# An antibody Fv against a Paracoccus STAS domain, mutation by mutation

The surface covered by this Fv, on a STAS domain-containing protein from Paracoccus, ran from the target's N-terminus along a short strand and across one face of a helix to the loop beyond it, with neighbouring strands at the rim. Every structure and binding outcome described here was computed rather than measured.

Target sequence: MHALPLPETFDRKAVSAFARTLLDHRGADAVLDASGVARMGTLAVELLIAARKQWQADGKTLSIRDASDPFLTTIQAVGASVQLLQTGGPA

Starting Fv: VH: QVQLVQSGAEVKKPGASVKVSCKGSGYSFRFTLVHWVRQAPGQRLEWIGEINSAIIKGKYNQKFKGRVTLTVDISASTAYMELSSLRSEDTAVYYCARPGPPGGKITIIWGQGTLVTVSS VL: DVVMTQSPLSLPVTPGEPASISCRSSQSVVDSNGKNLLNWYLQKPGQSPQLLIYGASNRASGVPDRFSGSGSGTDFTLKISRVEAEDVGVYYCMQDLQKPYTFGQGTKVEIK

The two are predicted to dock like this:
Amino acid sequence: MHALPLPETFDRKAVSAFARTLLDHRGADAVLDASGVARMGTLAVELLIAARKQWQADGKTLSIRDASDPFLTTIQAVGASVQLLQTGGPA
Amino acid sequence: QVQLVQSGAEVKKPGASVKVSCKGSGYSFRFTLVHWVRQAPGQRLEWIGEINSAIIKGKYNQKFKGRVTLTVDISASTAYMELSSLRSEDTAVYYCARPGPPGGKITIIWGQGTLVTVSS
Amino acid sequence: DVVMTQSPLSLPVTPGEPASISCRSSQSVVDSNGKNLLNWYLQKPGQSPQLLIYGASNRASGVPDRFSGSGSGTDFTLKISRVEAEDVGVYYCMQDLQKPYTFGQGTKVEIK
């Protein structure tokens, strides 16, 4: 019951808005629900990579669950994986 | 201070509908799941469903599908649960809950609960 | 639906004594990342539920370190190392791997 949902259309405007949500959640463990993602660009992947790095530096866990097919397709196209976007994965 | 404040107790007859509101303060509803959970007298907690404010879409416990509608008004920071075709077994306290703001560790914010009584 | 079964259902304790509550799920609550999606809630008398433990063993915000969770797969335990008067209430385990999310029957902890 503590997961935070990602935007459906994860475009530049949504990236800016979700970045503020992530800043509010810094200093705590976080679980992201990726099931609602329908469209996603490289800027959103960059935000999630930056978030993982920041959570790891803070000593907190960040995880992603229920990744949609569009989410998986986009991150794979840029050489990322769900494991890479979570803390405790490969650096 | 972050809070969820629910609408007041309701008394309904079988076959009626009820709509419970859940108003948040101190924390945006923009990217959240708002969960609804009920507790009948002397019974365990029962998950009703969730409304995803990021996509404006509900997911429901199949037990309630067809009778429950979950909605959210992000600008008003208010989530709603409407339950139709009420039966006596729907008498329960209804709670809303959402992920809480950061404070070092994960937390959940719960509303105070809304008693819905269904009686002839 | 994943059935959550707690034991005992009633647990009278003397203040300062330890308490232990068991929770068993009808199927694994482990996600594709190997994490146990098992949570513990406390409902104090007249209050809304509050999260105590998430991910089987992580304490939620503001939860004292006398509370600890353990277990994996289908078998989980909540321990209170020394029960205090403020710990009375009903404890629920809950899985959030598979919808509908489901709760155990509850364990009522009370001072004897």

Numbering is sequential along each chain. Binder residues carry the label VH or VL, and unlabelled residues belong to the target.

## VH Pro102Ser

VH Pro102Ser, in CDR-H3, made the modelled interaction much stronger than in the starting design. The proline had rested against Asp24 and His25 at the end of the target helix. Serine stayed against His25 and added hydrogen bonds to the backbone of both residues, while VH Gly100 also bonded to His25. Proline lacks a backbone NH, so replacing it probably let the loop satisfy exposed polar groups there. The mutation was carried forward.

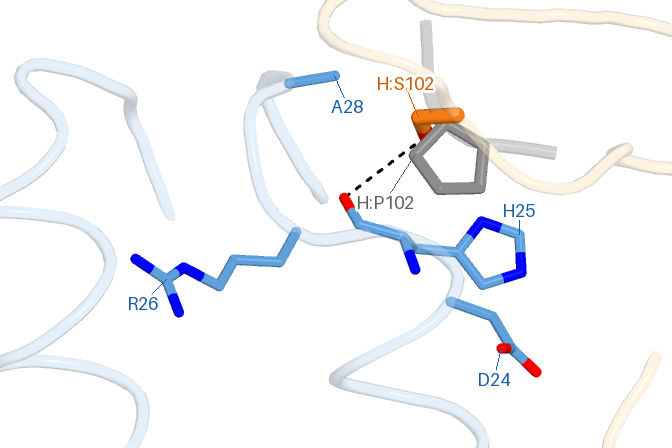
VH Pro102Ser beside Asp24, His25 and Arg26, with the old side chain gray, the new one orange and target residues blue. In every panel, a dashed line is a polar contact in that particular model; the text counts only contacts that most of the models share.

## VH Phe31Ile

With VH Phe31Ile, the Fv was predicted to bind much worse than the best design so far. The CDR-H1 phenylalanine had lain against Pro7 and the helix residues Ala17, Phe18 and Thr21. Isoleucine reached Pro5 but gave up Pro7 and Thr21, suggesting that this patch needed the breadth of a ring.

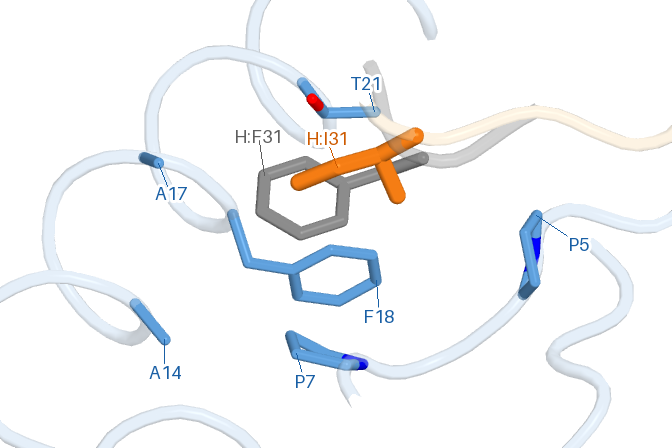
VH Phe31Ile among Pro5, Pro7, Ala17, Phe18 and Thr21.

## VH Leu33Asp + Ala54Val

The pair VH Leu33Asp + Ala54Val was predicted to be very harmful. The CDR-H1 leucine had covered Ala3 and Pro5 on the target strand. Aspartate lost Ala3 and put a negative charge near the target's own Asp33, while the CDR-H2 valine met Pro7 where alanine had met Pro5. Charge repulsion was a plausible cause, although neither mutation was tested alone.

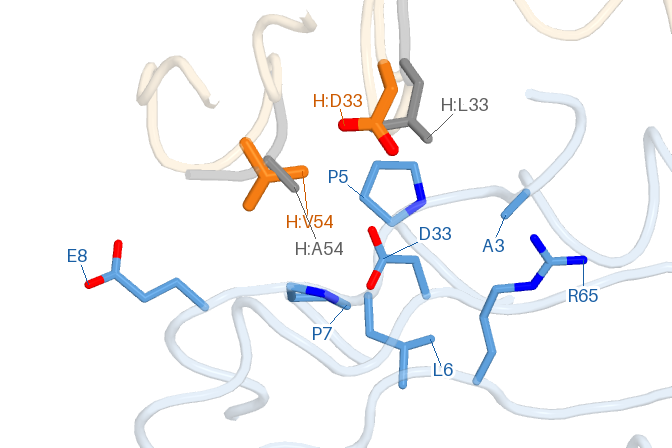
VH Leu33Asp + Ala54Val with the target's Ala3, Pro5, Pro7 and Asp33.

## VH Leu33Ala

VH Leu33Ala weakened the modelled interaction. Where leucine had covered Ala3 and Pro5, alanine only grazed Pro5, and the hydrogen bonds from VH His35 to the Met1 backbone and from VH Lys59 to Ser35 disappeared. No charge had been added, so the loss of nonpolar bulk against the strand appeared costly in itself.

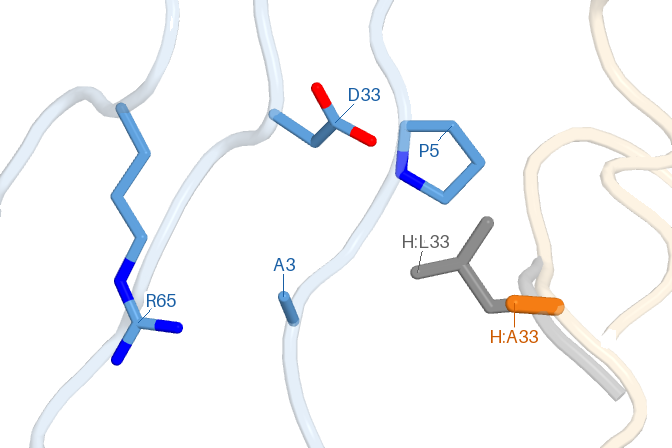
VH Leu33Ala facing the target's Ala3, Pro5, Asp33 and Arg65.

## VH Leu33Trp + His35Tyr

The variant carrying VH Leu33Trp + His35Tyr was predicted to bind far worse. Tryptophan kept the contact with Pro5 and exchanged packing against Ala3 for a hydrogen bond to its backbone. The histidine had both touched Met1 and bonded to its backbone, whereas tyrosine found no stable partner. The larger rings may have crowded the site, but the blame could not be assigned to either.

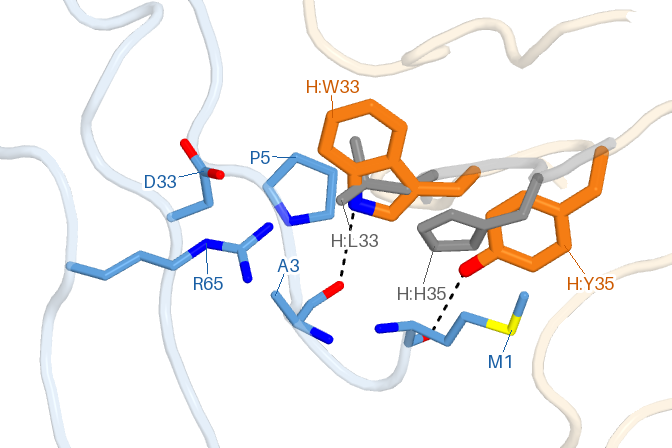
VH Leu33Trp + His35Tyr alongside Met1, Ala3 and Pro5.

## VH Gly100Arg + Ser102Asp

In CDR-H3, VH Gly100Arg + Ser102Asp left the modelled interaction much weaker. Glycine and serine had supplied the loop's hydrogen bonds to Asp24 and His25, and neither replacement held any lasting contact. VH Tyr27 lost His25 as well. Arginine may have disfavoured a backbone shape open to glycine, or aspartate may have been repelled by Asp24.

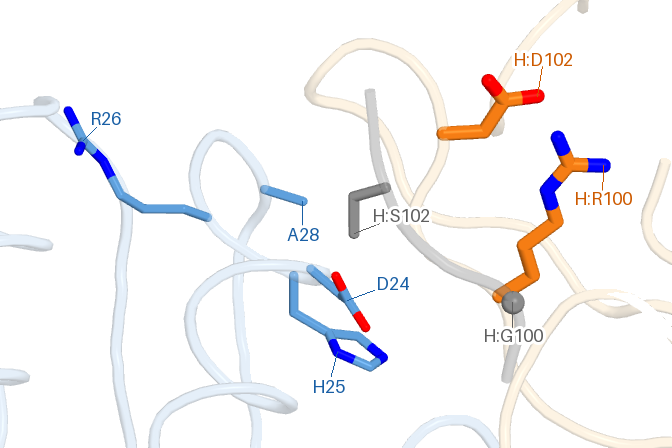
VH Gly100Arg + Ser102Asp near Asp24, His25 and Arg26.

## VH Phe31Tyr + VL Asn33Asp

Together, VH Phe31Tyr + VL Asn33Asp were predicted to be harmless, but brought no gain and were not kept. Tyrosine covered Pro7, Ala17, Phe18 and Thr21 as phenylalanine had, and the CDR-L1 aspartate preserved asparagine's hydrogen bond to Gln86. Set beside the isoleucine variant, this supported a preference for an aromatic ring at VH 31.

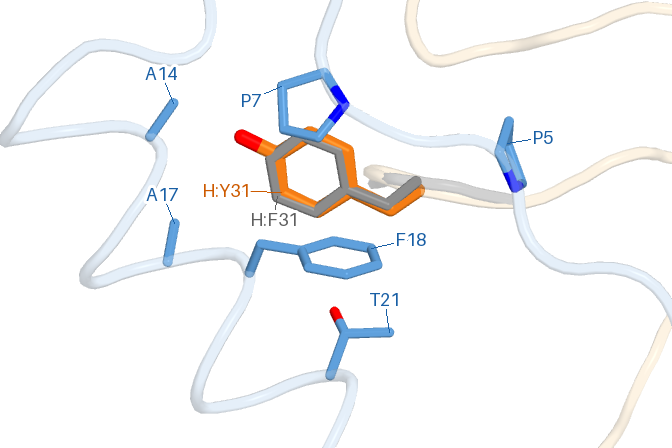
VH Phe31Tyr against Pro7, Ala17, Phe18 and Thr21.

## VH Gly104Ser + Lys105Pro

Predicted binding got worse with VH Gly104Ser + Lys105Pro. Both before and after, this part of CDR-H3 only skimmed the target loop around Gly27 and Ala28, and nearby VH Ile106 shifted from Ala28 to Asp29. These contacts did little to explain the result. Both mutations restrict the backbone, which may have strained the binder's loop.

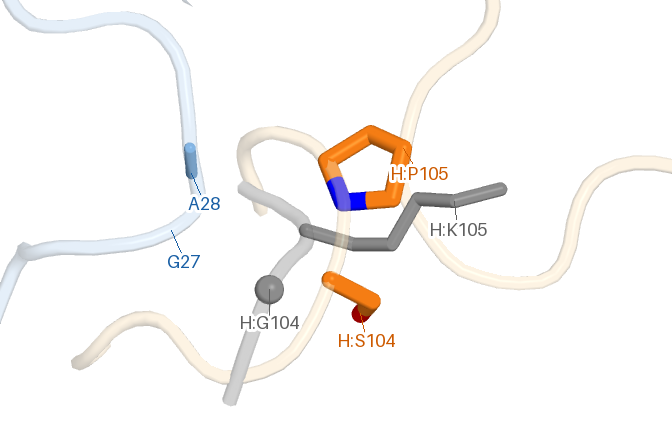
VH Gly104Ser + Lys105Pro next to Gly27 and Ala28.

## VL Asp96Met

VL Asp96Met, in CDR-L3, was predicted to be harmful. Aspartate had hydrogen-bonded to the backbone of Met1, while methionine merely leaned on that residue. Some VH contacts also went, including that of VH Pro99 with Leu4. A carboxylate probably suited the polar N-terminal backbone better than a nonpolar side chain did.

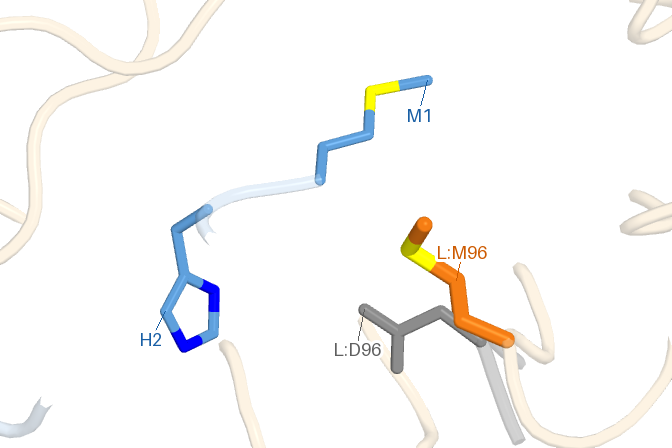
VL Asp96Met at the target's Met1 and His2.

## VL Lys35Arg

The modelled interaction was essentially unchanged by VL Lys35Arg, which was not retained. The CDR-L1 lysine had lain against Thr61, whereas arginine just brushed Ser63 and Thr87. The Thr61 contact therefore seemed to contribute little.

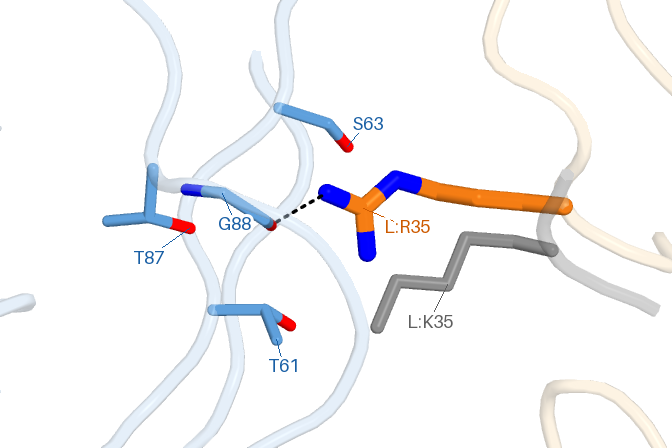
VL Lys35Arg with Thr61, Ser63 and Thr87.

## VL Tyr101Phe

VL Tyr101Phe was predicted to be harmless, with no benefit, so tyrosine stayed. Removing the hydroxyl from this CDR-L3 residue cost a hydrogen bond to Arg65 but left the ring against Met1. That bond was apparently dispensable, as polar contacts often are when water can replace them.

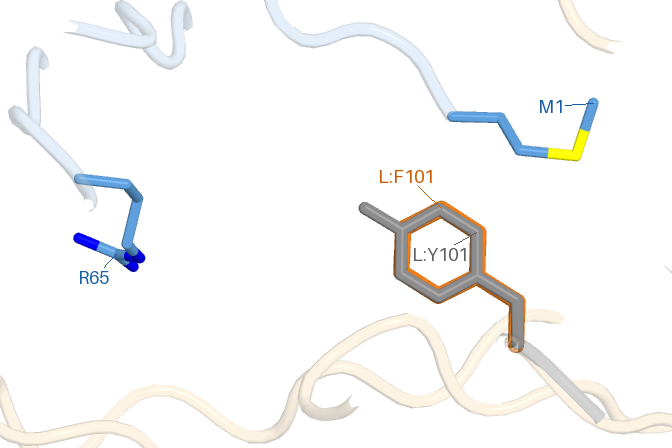
VL Tyr101Phe beside Met1 and Arg65.

## VH Pro99Phe

The VH Pro99Phe variant was predicted to bind better and became the best design so far. Proline, near the base of CDR-H3, had touched His2 and Leu4. Phenylalanine kept both and extended to Ala3, His25 and Ala30, bridging the N-terminal strand and the end of the helix. Filling that space presumably outweighed the loss of the hydrogen bonds from VH His35 to Met1 and from VH Lys59 to Ser35.

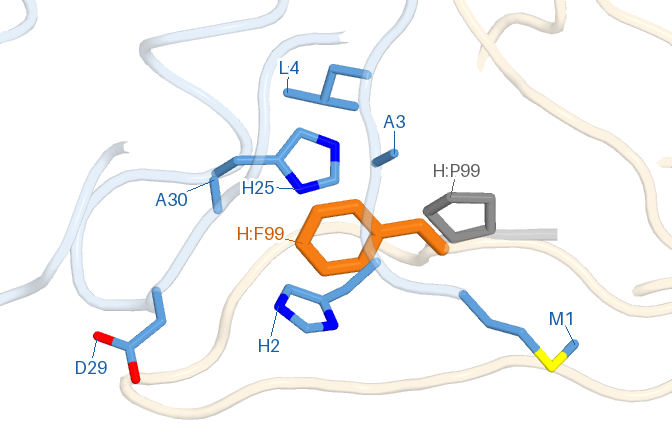
VH Pro99Phe among His2, Ala3, Leu4, His25 and Ala30.

## VH Leu33Asn

On this new background, VH Leu33Asn made the modelled interaction weaker. Leucine now packed only against Pro5, and asparagine did the same, although VH Phe99 lost touch with Ala30. The direct contacts gave no clear explanation, but a polar amide was probably a poorer partner for the nonpolar proline ring.

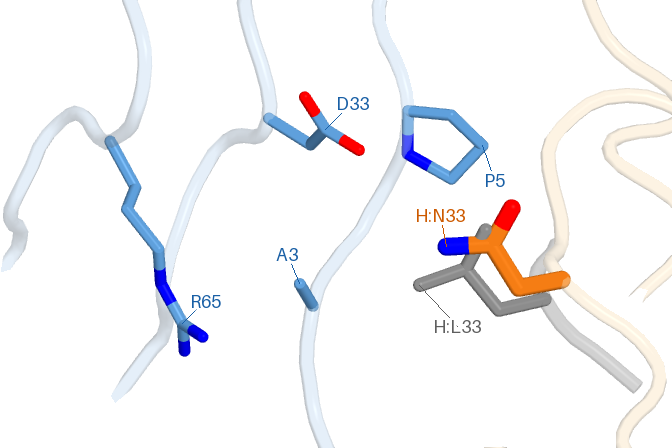
VH Leu33Asn opposite the target's Ala3, Pro5 and Asp33.

## VH Tyr27Lys

The CDR-H1 mutation VH Tyr27Lys was predicted to be harmful. Tyrosine had lain across Asp24 and His25 and hydrogen-bonded to the histidine, while lysine scarcely reached either. VH Phe99 also lost Ala3 and Ala30, and VH Pro101 lost Asp24. A positive charge near Asp24 seemed no substitute for a ring that may also have helped seat CDR-H3.

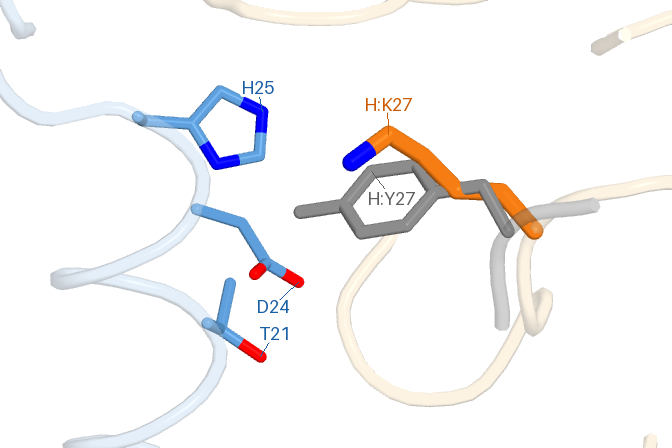
VH Tyr27Lys by Thr21, Asp24 and His25.

## VH Leu33Phe + Lys105Gly

VH Leu33Phe + Lys105Gly was predicted to be helpful, and both mutations were carried forward. Phenylalanine kept leucine's contact with Pro5 and added Ala3 and the target's Asp33, and the unfavourable approach of VH Glu50 to that aspartate disappeared. Glycine, like lysine, made only glancing contact with Gly27 and Ala28. The visible gains lay around the ring, but added loop flexibility could also have contributed, and no variant separated the two.

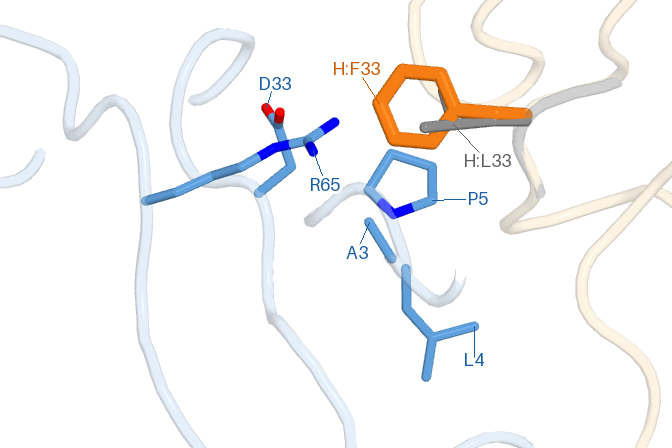
VH Leu33Phe with the target's Ala3, Leu4, Pro5 and Asp33.

## VH Asn52Phe + Pro101His

With VH Asn52Phe + Pro101His, the Fv was predicted to bind much worse. The CDR-H2 asparagine had rested on Pro5 and the CDR-H3 proline on Asp24. The variant could not be placed reliably on the target, so its new contacts were unknown, and crowding by either larger side chain remained a guess.

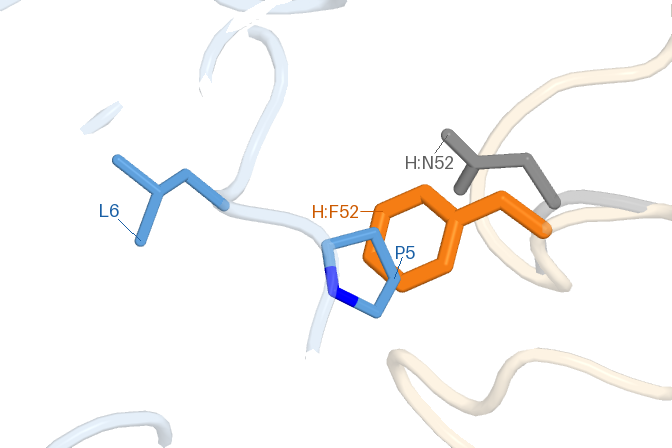
VH Asn52Phe near Pro5 and Leu6, with the variant superimposed on the earlier design's pose.

## The final design

The best design overall carried VH Leu33Phe + Pro99Phe + Pro102Ser + Lys105Gly, with VL unchanged. It was predicted to bind much better than the starting Fv, and its interface was modelled with confidence.

Final Fv: VH: QVQLVQSGAEVKKPGASVKVSCKGSGYSFRFTFVHWVRQAPGQRLEWIGEINSAIIKGKYNQKFKGRVTLTVDISASTAYMELSSLRSEDTAVYYCARFGPSGGGITIIWGQGTLVTVSS VL: DVVMTQSPLSLPVTPGEPASISCRSSQSVVDSNGKNLLNWYLQKPGQSPQLLIYGASNRASGVPDRFSGSGSGTDFTLKISRVEAEDVGVYYCMQDLQKPYTFGQGTKVEIK

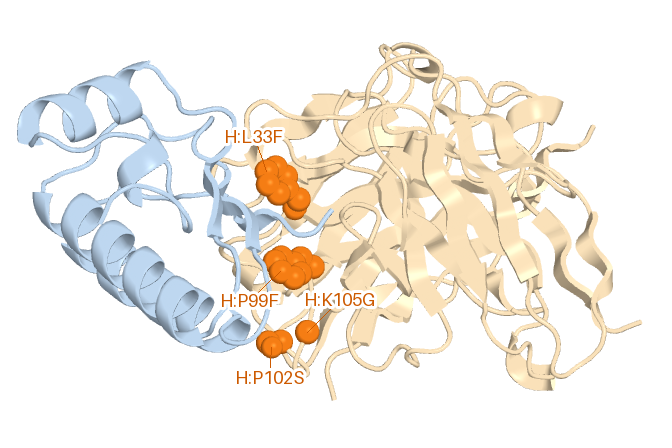
The whole final complex, with the target pale blue, the binder pale orange and the side chains that differ from the start as orange spheres.

## What this target wants from a binder

The predictions favoured aromatic rings across the strand and helix: VH Tyr27 on Asp24 and His25, phenylalanine or tyrosine at VH 31 over Pro7 and the helix face, and VH Phe99 between Leu4 and His25. VH 33 did best with a sizeable nonpolar side chain over Ala3 and Pro5, either leucine or, alongside VH Gly105, phenylalanine.

The favoured polar contacts lay largely on the target's backbone, with VH Ser102, supported by VH Gly100, at the end of the helix and VL Asp96 at Met1. The hydroxyl of VL Tyr101 and the contact of VL Lys35 with Thr61 appeared optional.

The predictions argued against small or polar residues at VH 33, removing the ring at VH 27 or VH 31, and a nonpolar replacement at VL 96. Less certainly, because the mutations came in pairs, they also disfavoured charges at VH 100 and 102, a stiffer backbone at VH 104 and 105, and larger rings at VH 35, 52 and 101.